User: The target is a DUF3850 domain-containing protein from Lactococcus.

Target sequence: MKIFEKKLDVQFFEDVESGKKNFEVRINDCDYQVGDIIELKAYGKCCNYCDGKSYKKYYSGNCSGWMNCSESEAETIRAKIVSIMNAELYNCDEVRDDVLVMFGSYDLRDVKKVLSDYFKVDRLPKDYVVLEIEVIDK

Starting binder: MDKNEVMLQIVRLMEKMTEEQKEESLDILYERAYELIASGAAKNPEVVRDVLMEVLEEAKEIAQ

Structure prediction before any mutation:
Amino acid sequence: MKIFEKKLDVQFFEDVESGKKNFEVRINDCDYQVGDIIELKAYGKCCNYCDGKSYKKYYSGNCSGWMNCSESEAETIRAKIVSIMNAELYNCDEVRDDVLVMFGSYDLRDVKKVLSDYFKVDRLPKDYVVLEIEVIDK
Amino acid sequence: MDKNEVMLQIVRLMEKMTEEQKEESLDILYERAYELIASGAAKNPEVVRDVLMEVLEEAKEIAQ
Repeated sequence: MKIFEKKLDVQFFEDVESGKKNFEVRINDCDYQVGDIIELKAYGKCCNYCDGKSYKKYYSGNCSGWMNCSESEAETIRAKIVSIMNAELYNCDEVRDDVLVMFGSYDLRDVKKVLSDYFKVDRLPKDYVVLEIEVIDK
Repeated sequence: MDKNEVMLQIVRLMEKMTEEQKEESLDILYERAYELIASGAAKNPEVVRDVLMEVLEEAKEIAQ
């Protein structure tokens, strides 16, 4: 069992934490295996943009909103990888998308929306995977 | 092997089939999918994996 530390864009954090978003689209630049743990740290564009520079920061948060913080203080979700879908399967034409949805705990329409809105692509890029995740208690 | 690895093997096998063989295999796959959803078992990835293993074996027989 391996543990991966990754950055999670703060816009998705609450949906992932609640289980509303139970998938992650990521480049498979490490050897993800079912049963591995991913630790997702809140991270994103800095809300203090007044110096004309754009940079990213870690976030901690509470019911009032998100605040910049150090990496060690960042809000963190721990989740187990429960399935892995590669680009070959996601992009296949042999099986209809509605059947793939039937076998999953996440909706491929939600994955398509993330690919379109966040990654600006229509298909899962080569070397990317969709990780199905299950949040575990902190 | 998880459910998605089994599904990928089914897809790869179907890529080598005739259209008639593929249609027969898809009919089996879709029938099993609807049964899993109706029973509520589709939410259990281990049950899904096991059902897909059965579909894979049937598809192999169709491909012969």

Reply: All structures and outcomes here are computed predictions about the binding interface, not measurements.

User: What does D2L+L29K+Y34K do to the binder in the first round?

Reply: Binder D2 touches target V34 and hydrogen-bonds to the I84 backbone. On binder helix 2, L29 rests against target V95, V99 and F103, and Y34 against M102. With these swaps, predicted affinity falls sharply. No reliable pose emerges. Placing lysines against a hydrophobic patch is probably costly, though no single swap can be blamed.

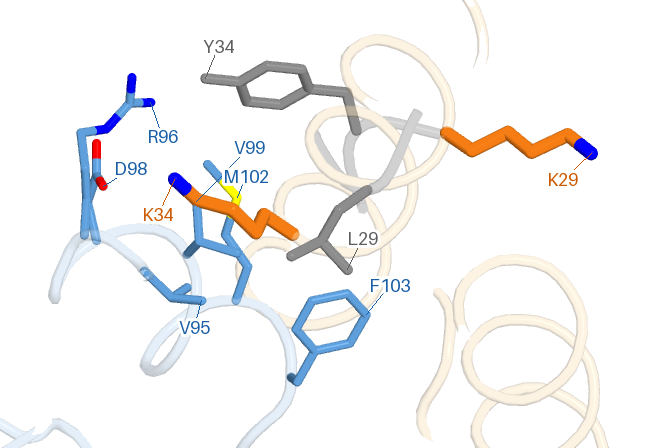
Y34K and L29K are overlaid on the earlier pose near target V95, V99, M102 and F103, with old side chains gray, new ones orange and target residues blue. Here and below, any dashes link polar atoms that lie close in one sampled model; the text counts only contacts that most of the models share.

User: What about M7V+E15N+V48M?

Reply: Binder M7 touches target L89, L100 and F103, while binder E15 lies near target E88 and E94, and binder V48 meets F103. The model makes this variant less likely to bind than the start. V7 loses L100, N15 has no steady partner, and M48 keeps F103. Valine may suit helix 1 poorly, but the effects cannot be separated.

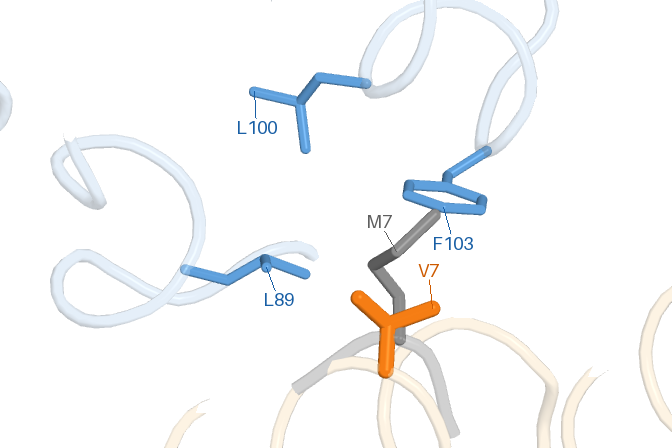
M7V is shown with target L89, L100 and F103.

User: And L52A?

Reply: L52, on binder helix 3, leans on target F103. Predicted affinity is about level, so the start stays. Alanine still reaches F103 and a few contacts form elsewhere, suggesting that leucine's bulk is dispensable here.

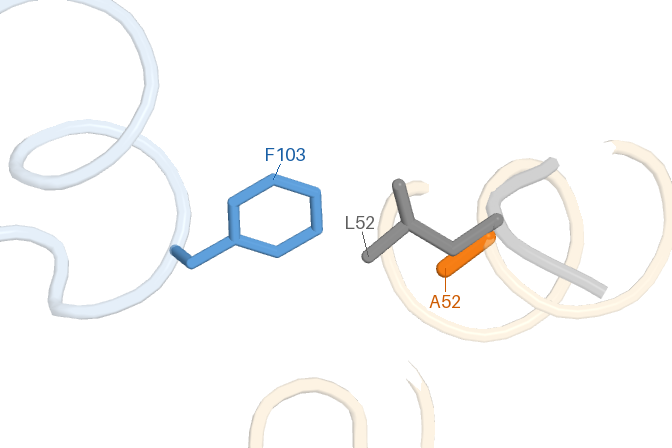
L52A is shown beside target F103.

User: What happens with D2R+L29E+L52A?

Reply: Binder D2 meets target V34 and I84, while binder L29 and L52 share target F103, with L29 also touching V95 and V99. By the model, binding becomes far less likely, and the binder cannot be placed with confidence. Since L52A was tolerated alone, a charge at 29 is again a suspect, although position 2 also changes both times.

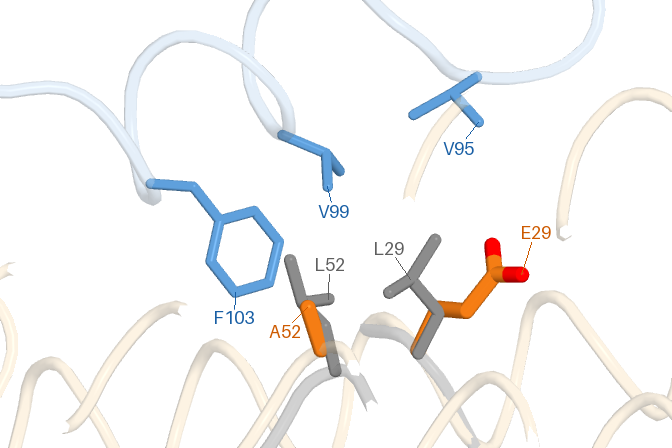
L29E and L52A are overlaid on the earlier pose near target V95, V99 and F103.

User: How does A33M fare?

Reply: A33, on binder helix 2, touches target M102 and F103. Predicted affinity hardly moves, and the swap is dropped. Methionine keeps F103 and trades M102 for V99, perhaps an even exchange.

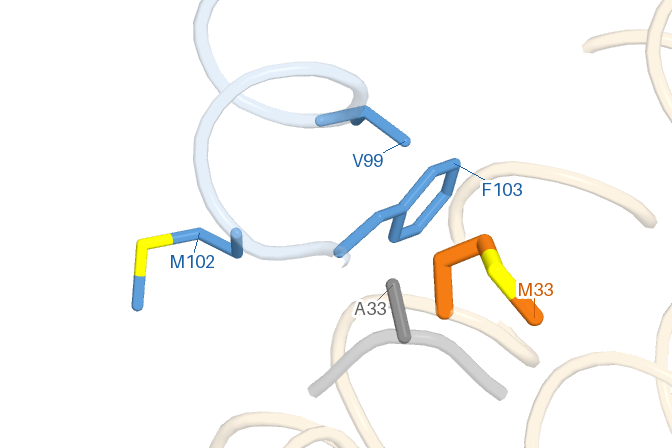
A33M appears with target V99, M102 and F103.

User: What does E15R do?

Reply: E15, on binder helix 1, holds its negative charge near target E88 and E94. Predicted affinity rises, making this the best design so far. Arginine forms salt bridges with both glutamates and lies against E94, so the likely gain is repulsion turned into attraction.

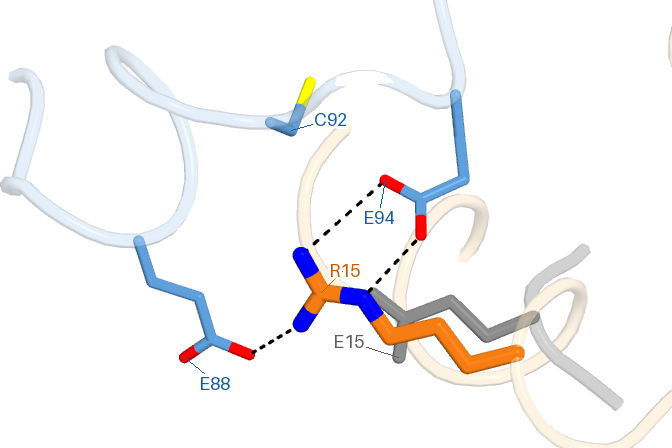
E15R appears with target E88, C92 and E94.

User: With R15 carried forward, what about L8V?

Reply: L8, on binder helix 1, sits against target E88 and L89. The variant is less likely to bind, by the model. Valine keeps only L89, and probably fits this spot less fully than leucine.

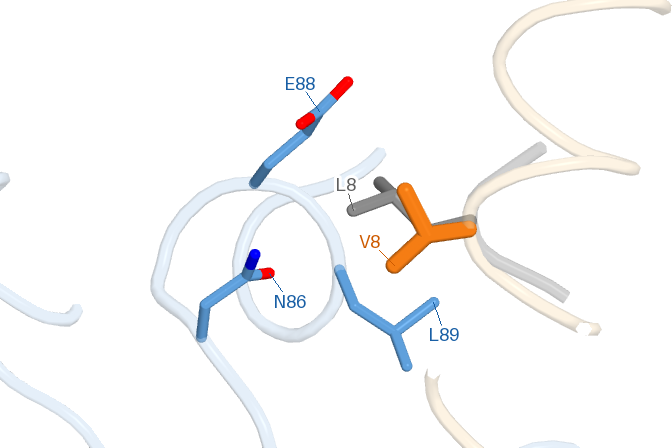
L8V is drawn with target N86, E88 and L89.

User: And V48R?

Reply: V48, on binder helix 3, contacts target F103. Predicted affinity is essentially unchanged, so valine stays. Arginine keeps that contact and adds a hydrogen bond to the F103 backbone, whose value may be offset by the cost of shedding water.

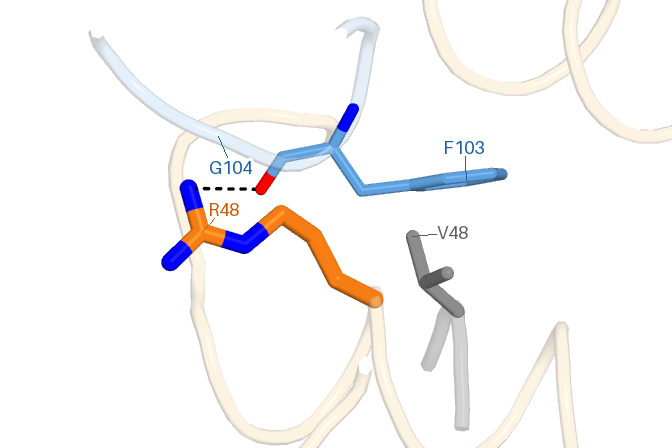
V48R is drawn with target F103 and G104.

User: What comes of L8G?

Reply: This removes the binder side chain that spans target E88 and L89. Predicted affinity falls. Glycine only grazes L89, and target F103 loses binder M7 while gaining binder A42. Lost packing and a more flexible helix are both plausible causes.

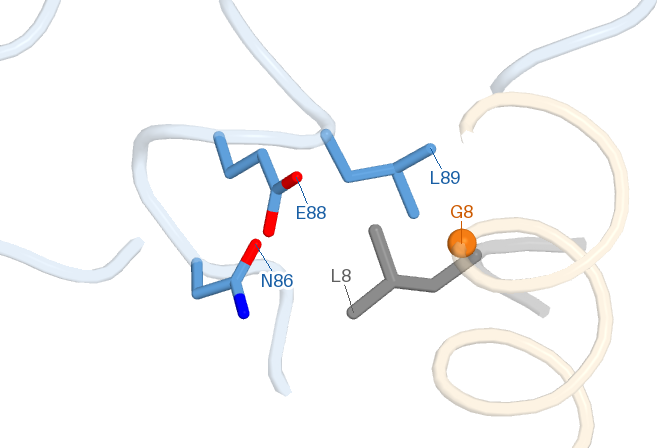
L8G is shown near target N86, E88 and L89.

User: What about M7Q?

Reply: Binder M7 reaches target L89, L100 and F103. The model finds binding about as likely as before, and methionine is retained. Glutamine touches only L89, so the other contacts seem to matter less than they appear to.

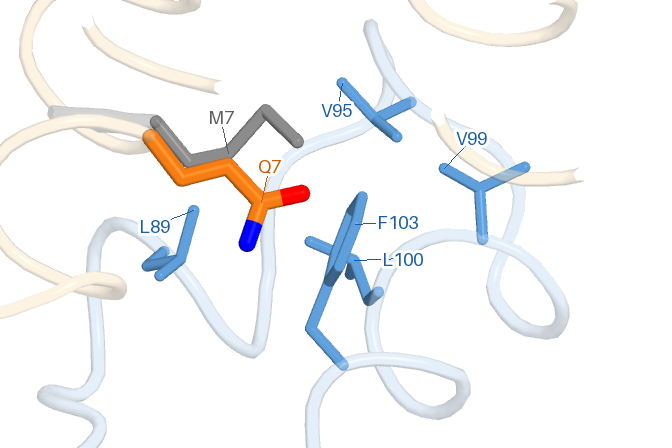
M7Q is shown among target L89, V95, V99, L100 and F103.

User: How does L8W compare?

Reply: Tryptophan replaces the binder leucine lying on target E88 and L89. Predicted affinity drops below that of the best design so far. The ring touches both residues, but binder R12 and R15 lose their salt bridges to E88, possibly crowded out by its bulk.

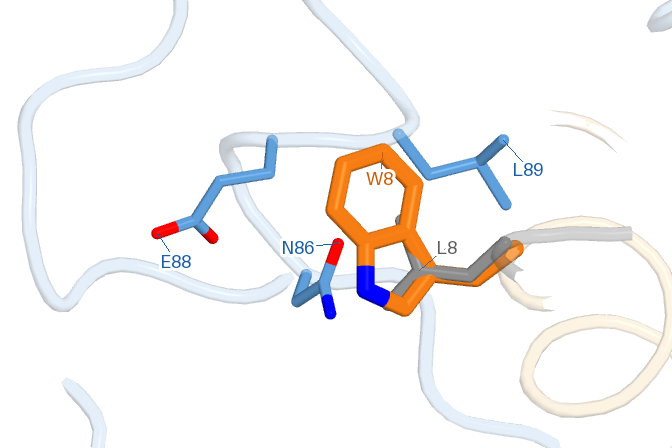
L8W appears beside target N86, E88 and L89.

User: And V48M on its own?

Reply: Binder V48 rests on target F103. Predicted affinity holds steady, and the swap is not kept. Methionine makes the same contact, so its extra length apparently adds little.

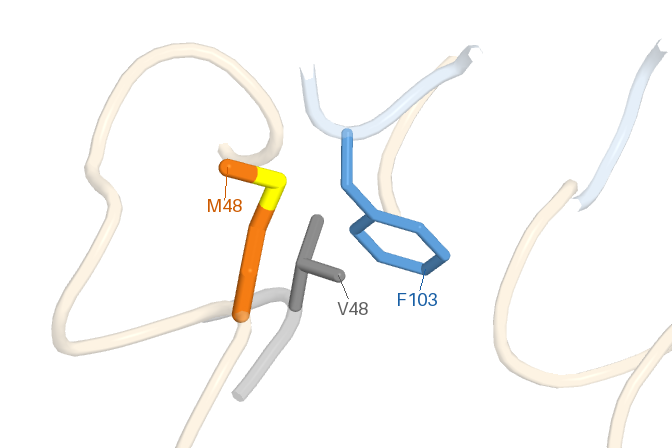
V48M appears beside target F103.

User: What does L8F do?

Reply: Binder L8 again starts against target E88 and L89. By the model, binding is less likely. Phenylalanine keeps both contacts and binder R15 settles against E88, but binder R12 loses its salt bridge there. With smaller and larger residues both faring worse, leucine's size seems to suit this site.

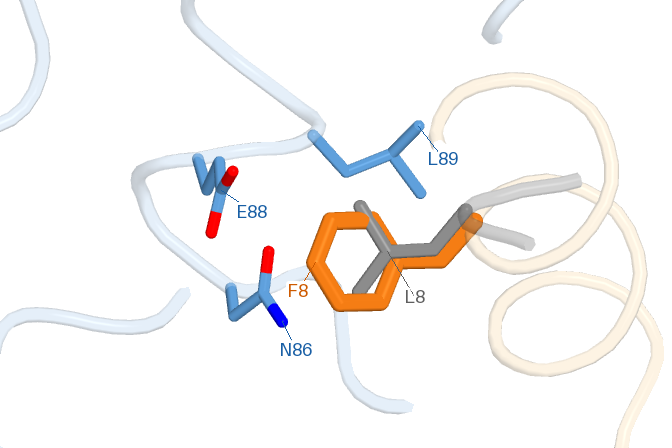
L8F is drawn near target N86, E88 and L89.

User: What about M7I+L8Y+R15E?

Reply: Binder M7 touches target L89, L100 and F103, binder L8 touches E88 and L89, and binder R15 pairs with E88 and E94. Predicted affinity falls steeply. There is no dependable pose to inspect. Renewed repulsion at 15 and a ring at 8 would fit earlier rounds, but their shares are unknown.

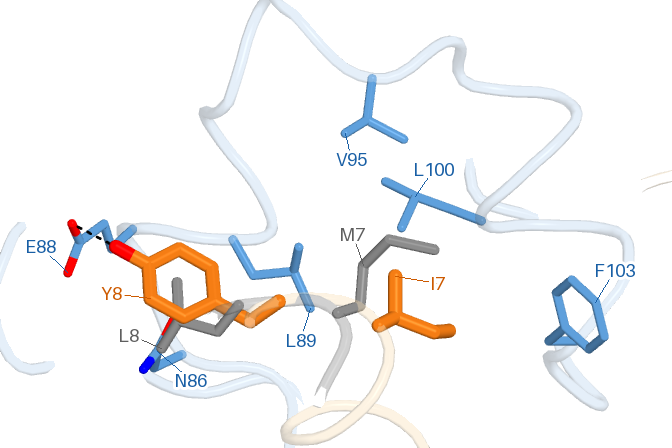
M7I and L8Y are shown with target E88, L89, L100 and F103.

User: How does D2Y fare?

Reply: In the best design so far, the binder's loop residue D2 only brushes target V34 and I84. The variant is more likely to bind, by the model, and Y2 is carried forward. Tyrosine lies against target V34, probably offering that hydrophobic side chain a better partner than aspartate.

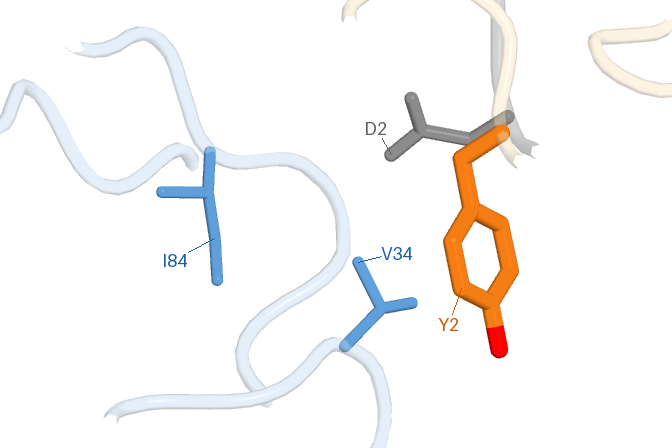
D2Y is shown with target V34 and I84.

User: And A33G?

Reply: Binder A33 now contacts target F103. Predicted affinity rises, so G33 is kept. Glycine barely reaches M102 and F103. Elsewhere, binder V11 gains target V95 and binder M14 gains E94 and V95, while binder L29 loses V95 and binder Y30 loses R96. The binder may settle differently, but these contacts do not clearly explain the gain.

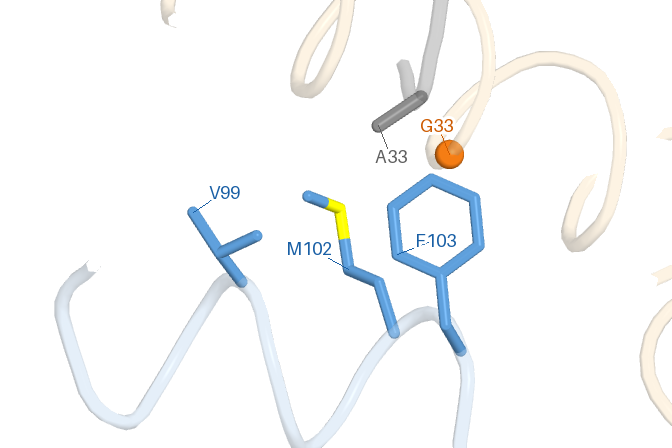
A33G is drawn with target V99, M102 and F103.

User: What happens with I37V+P45N+V48Y?

Reply: Binder I37, P45 and V48 touch target M102, V82 and F103, respectively. The model makes binding more likely, and this becomes the best design so far. V37 keeps M102, N45 hydrogen-bonds to target E132 and the V82 backbone, and Y48 covers target F103 and G104. Binder V51 also gains F103, while binder M14 and L26 lose target V95. The new polar bonds and broader packing may both help, but no swap is isolated.

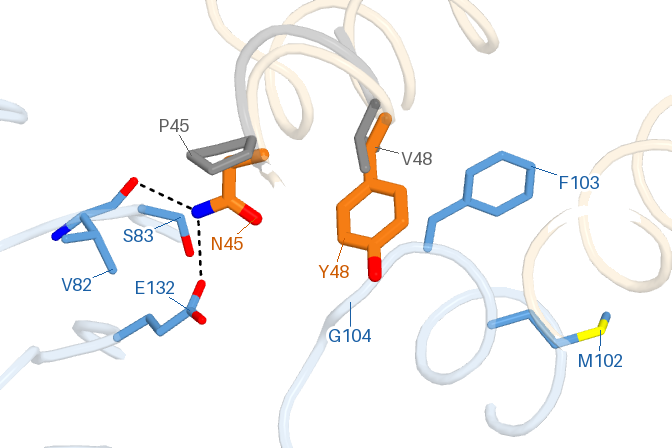
P45N and V48Y appear with target V82, F103, G104 and E132.

User: From there, what about L29V+G33Q+Y48S?

Reply: Binder L29 meets target V99 and F103, G33 skims target M102 and F103, and Y48 covers target F103 and G104. Predicted affinity falls a long way. V29 and Q33 touch only M102, and S48 has no steady contact. Binder K3, L36 and V37 also lose target E132, F103 and M102, respectively. Together, the swaps probably dismantle the packing around F103.

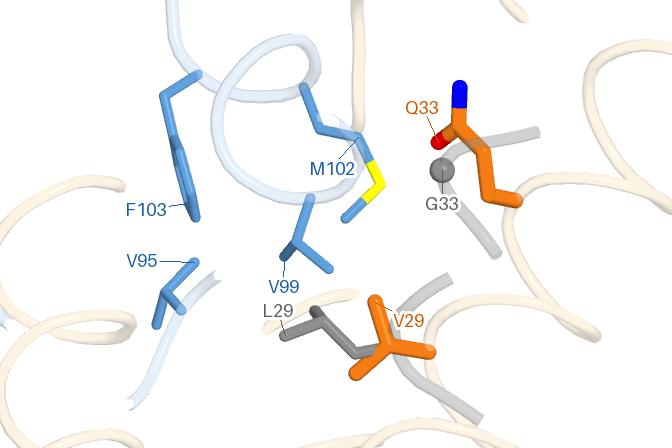
L29V and G33Q appear with target V95, V99, M102 and F103.

User: Which design is best overall?

Reply: The one carrying D2Y+E15R+A33G+I37V+P45N+V48Y, with predicted affinity far above the start and a confidently modelled interface.

Final binder: MYKNEVMLQIVRLMRKMTEEQKEESLDILYERGYELVASGAAKNNEVYRDVLMEVLEEAKEIAQ

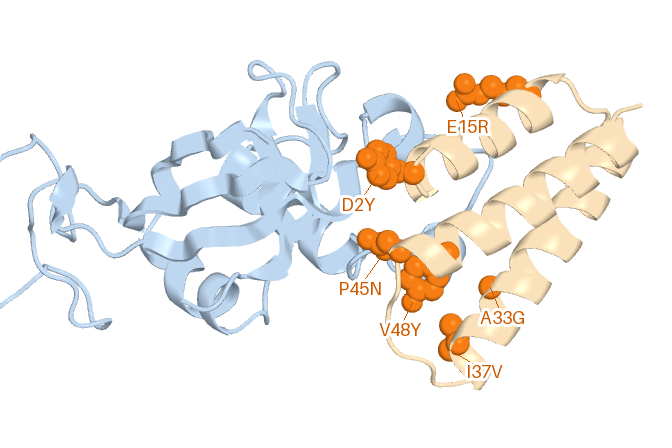
The whole final complex shows the target in pale blue and the binder in pale orange, with side chains that differ from the start as orange spheres.

User: What does this target want from a binder?

Reply: The predictions favor hydrophobic cover for target V99, M102 and especially F103, supplied by binder L29, Y30, Y34, L36, V37, Y48, V51 and L52. Glycine is preferred to alanine at binder position 33.

Along binder helix 1, they favor leucine at 8 against target E88 and L89, and arginine at 15 facing target E88 and E94, with binder R12 also bridging to E88. Binder K3 and N4 add hydrogen bonds to the target backbone. At the edges, they favor tyrosine at 2 against target V34, and asparagine at 45 as part of a combined swap. Glutamine at 7 and alanine at 52 are tolerated.

They argue against glutamate at 15 and against smaller or aromatic residues at 8. On evidence from combined swaps only, they also discourage charging position 29 or stripping several contacts from target F103 at once.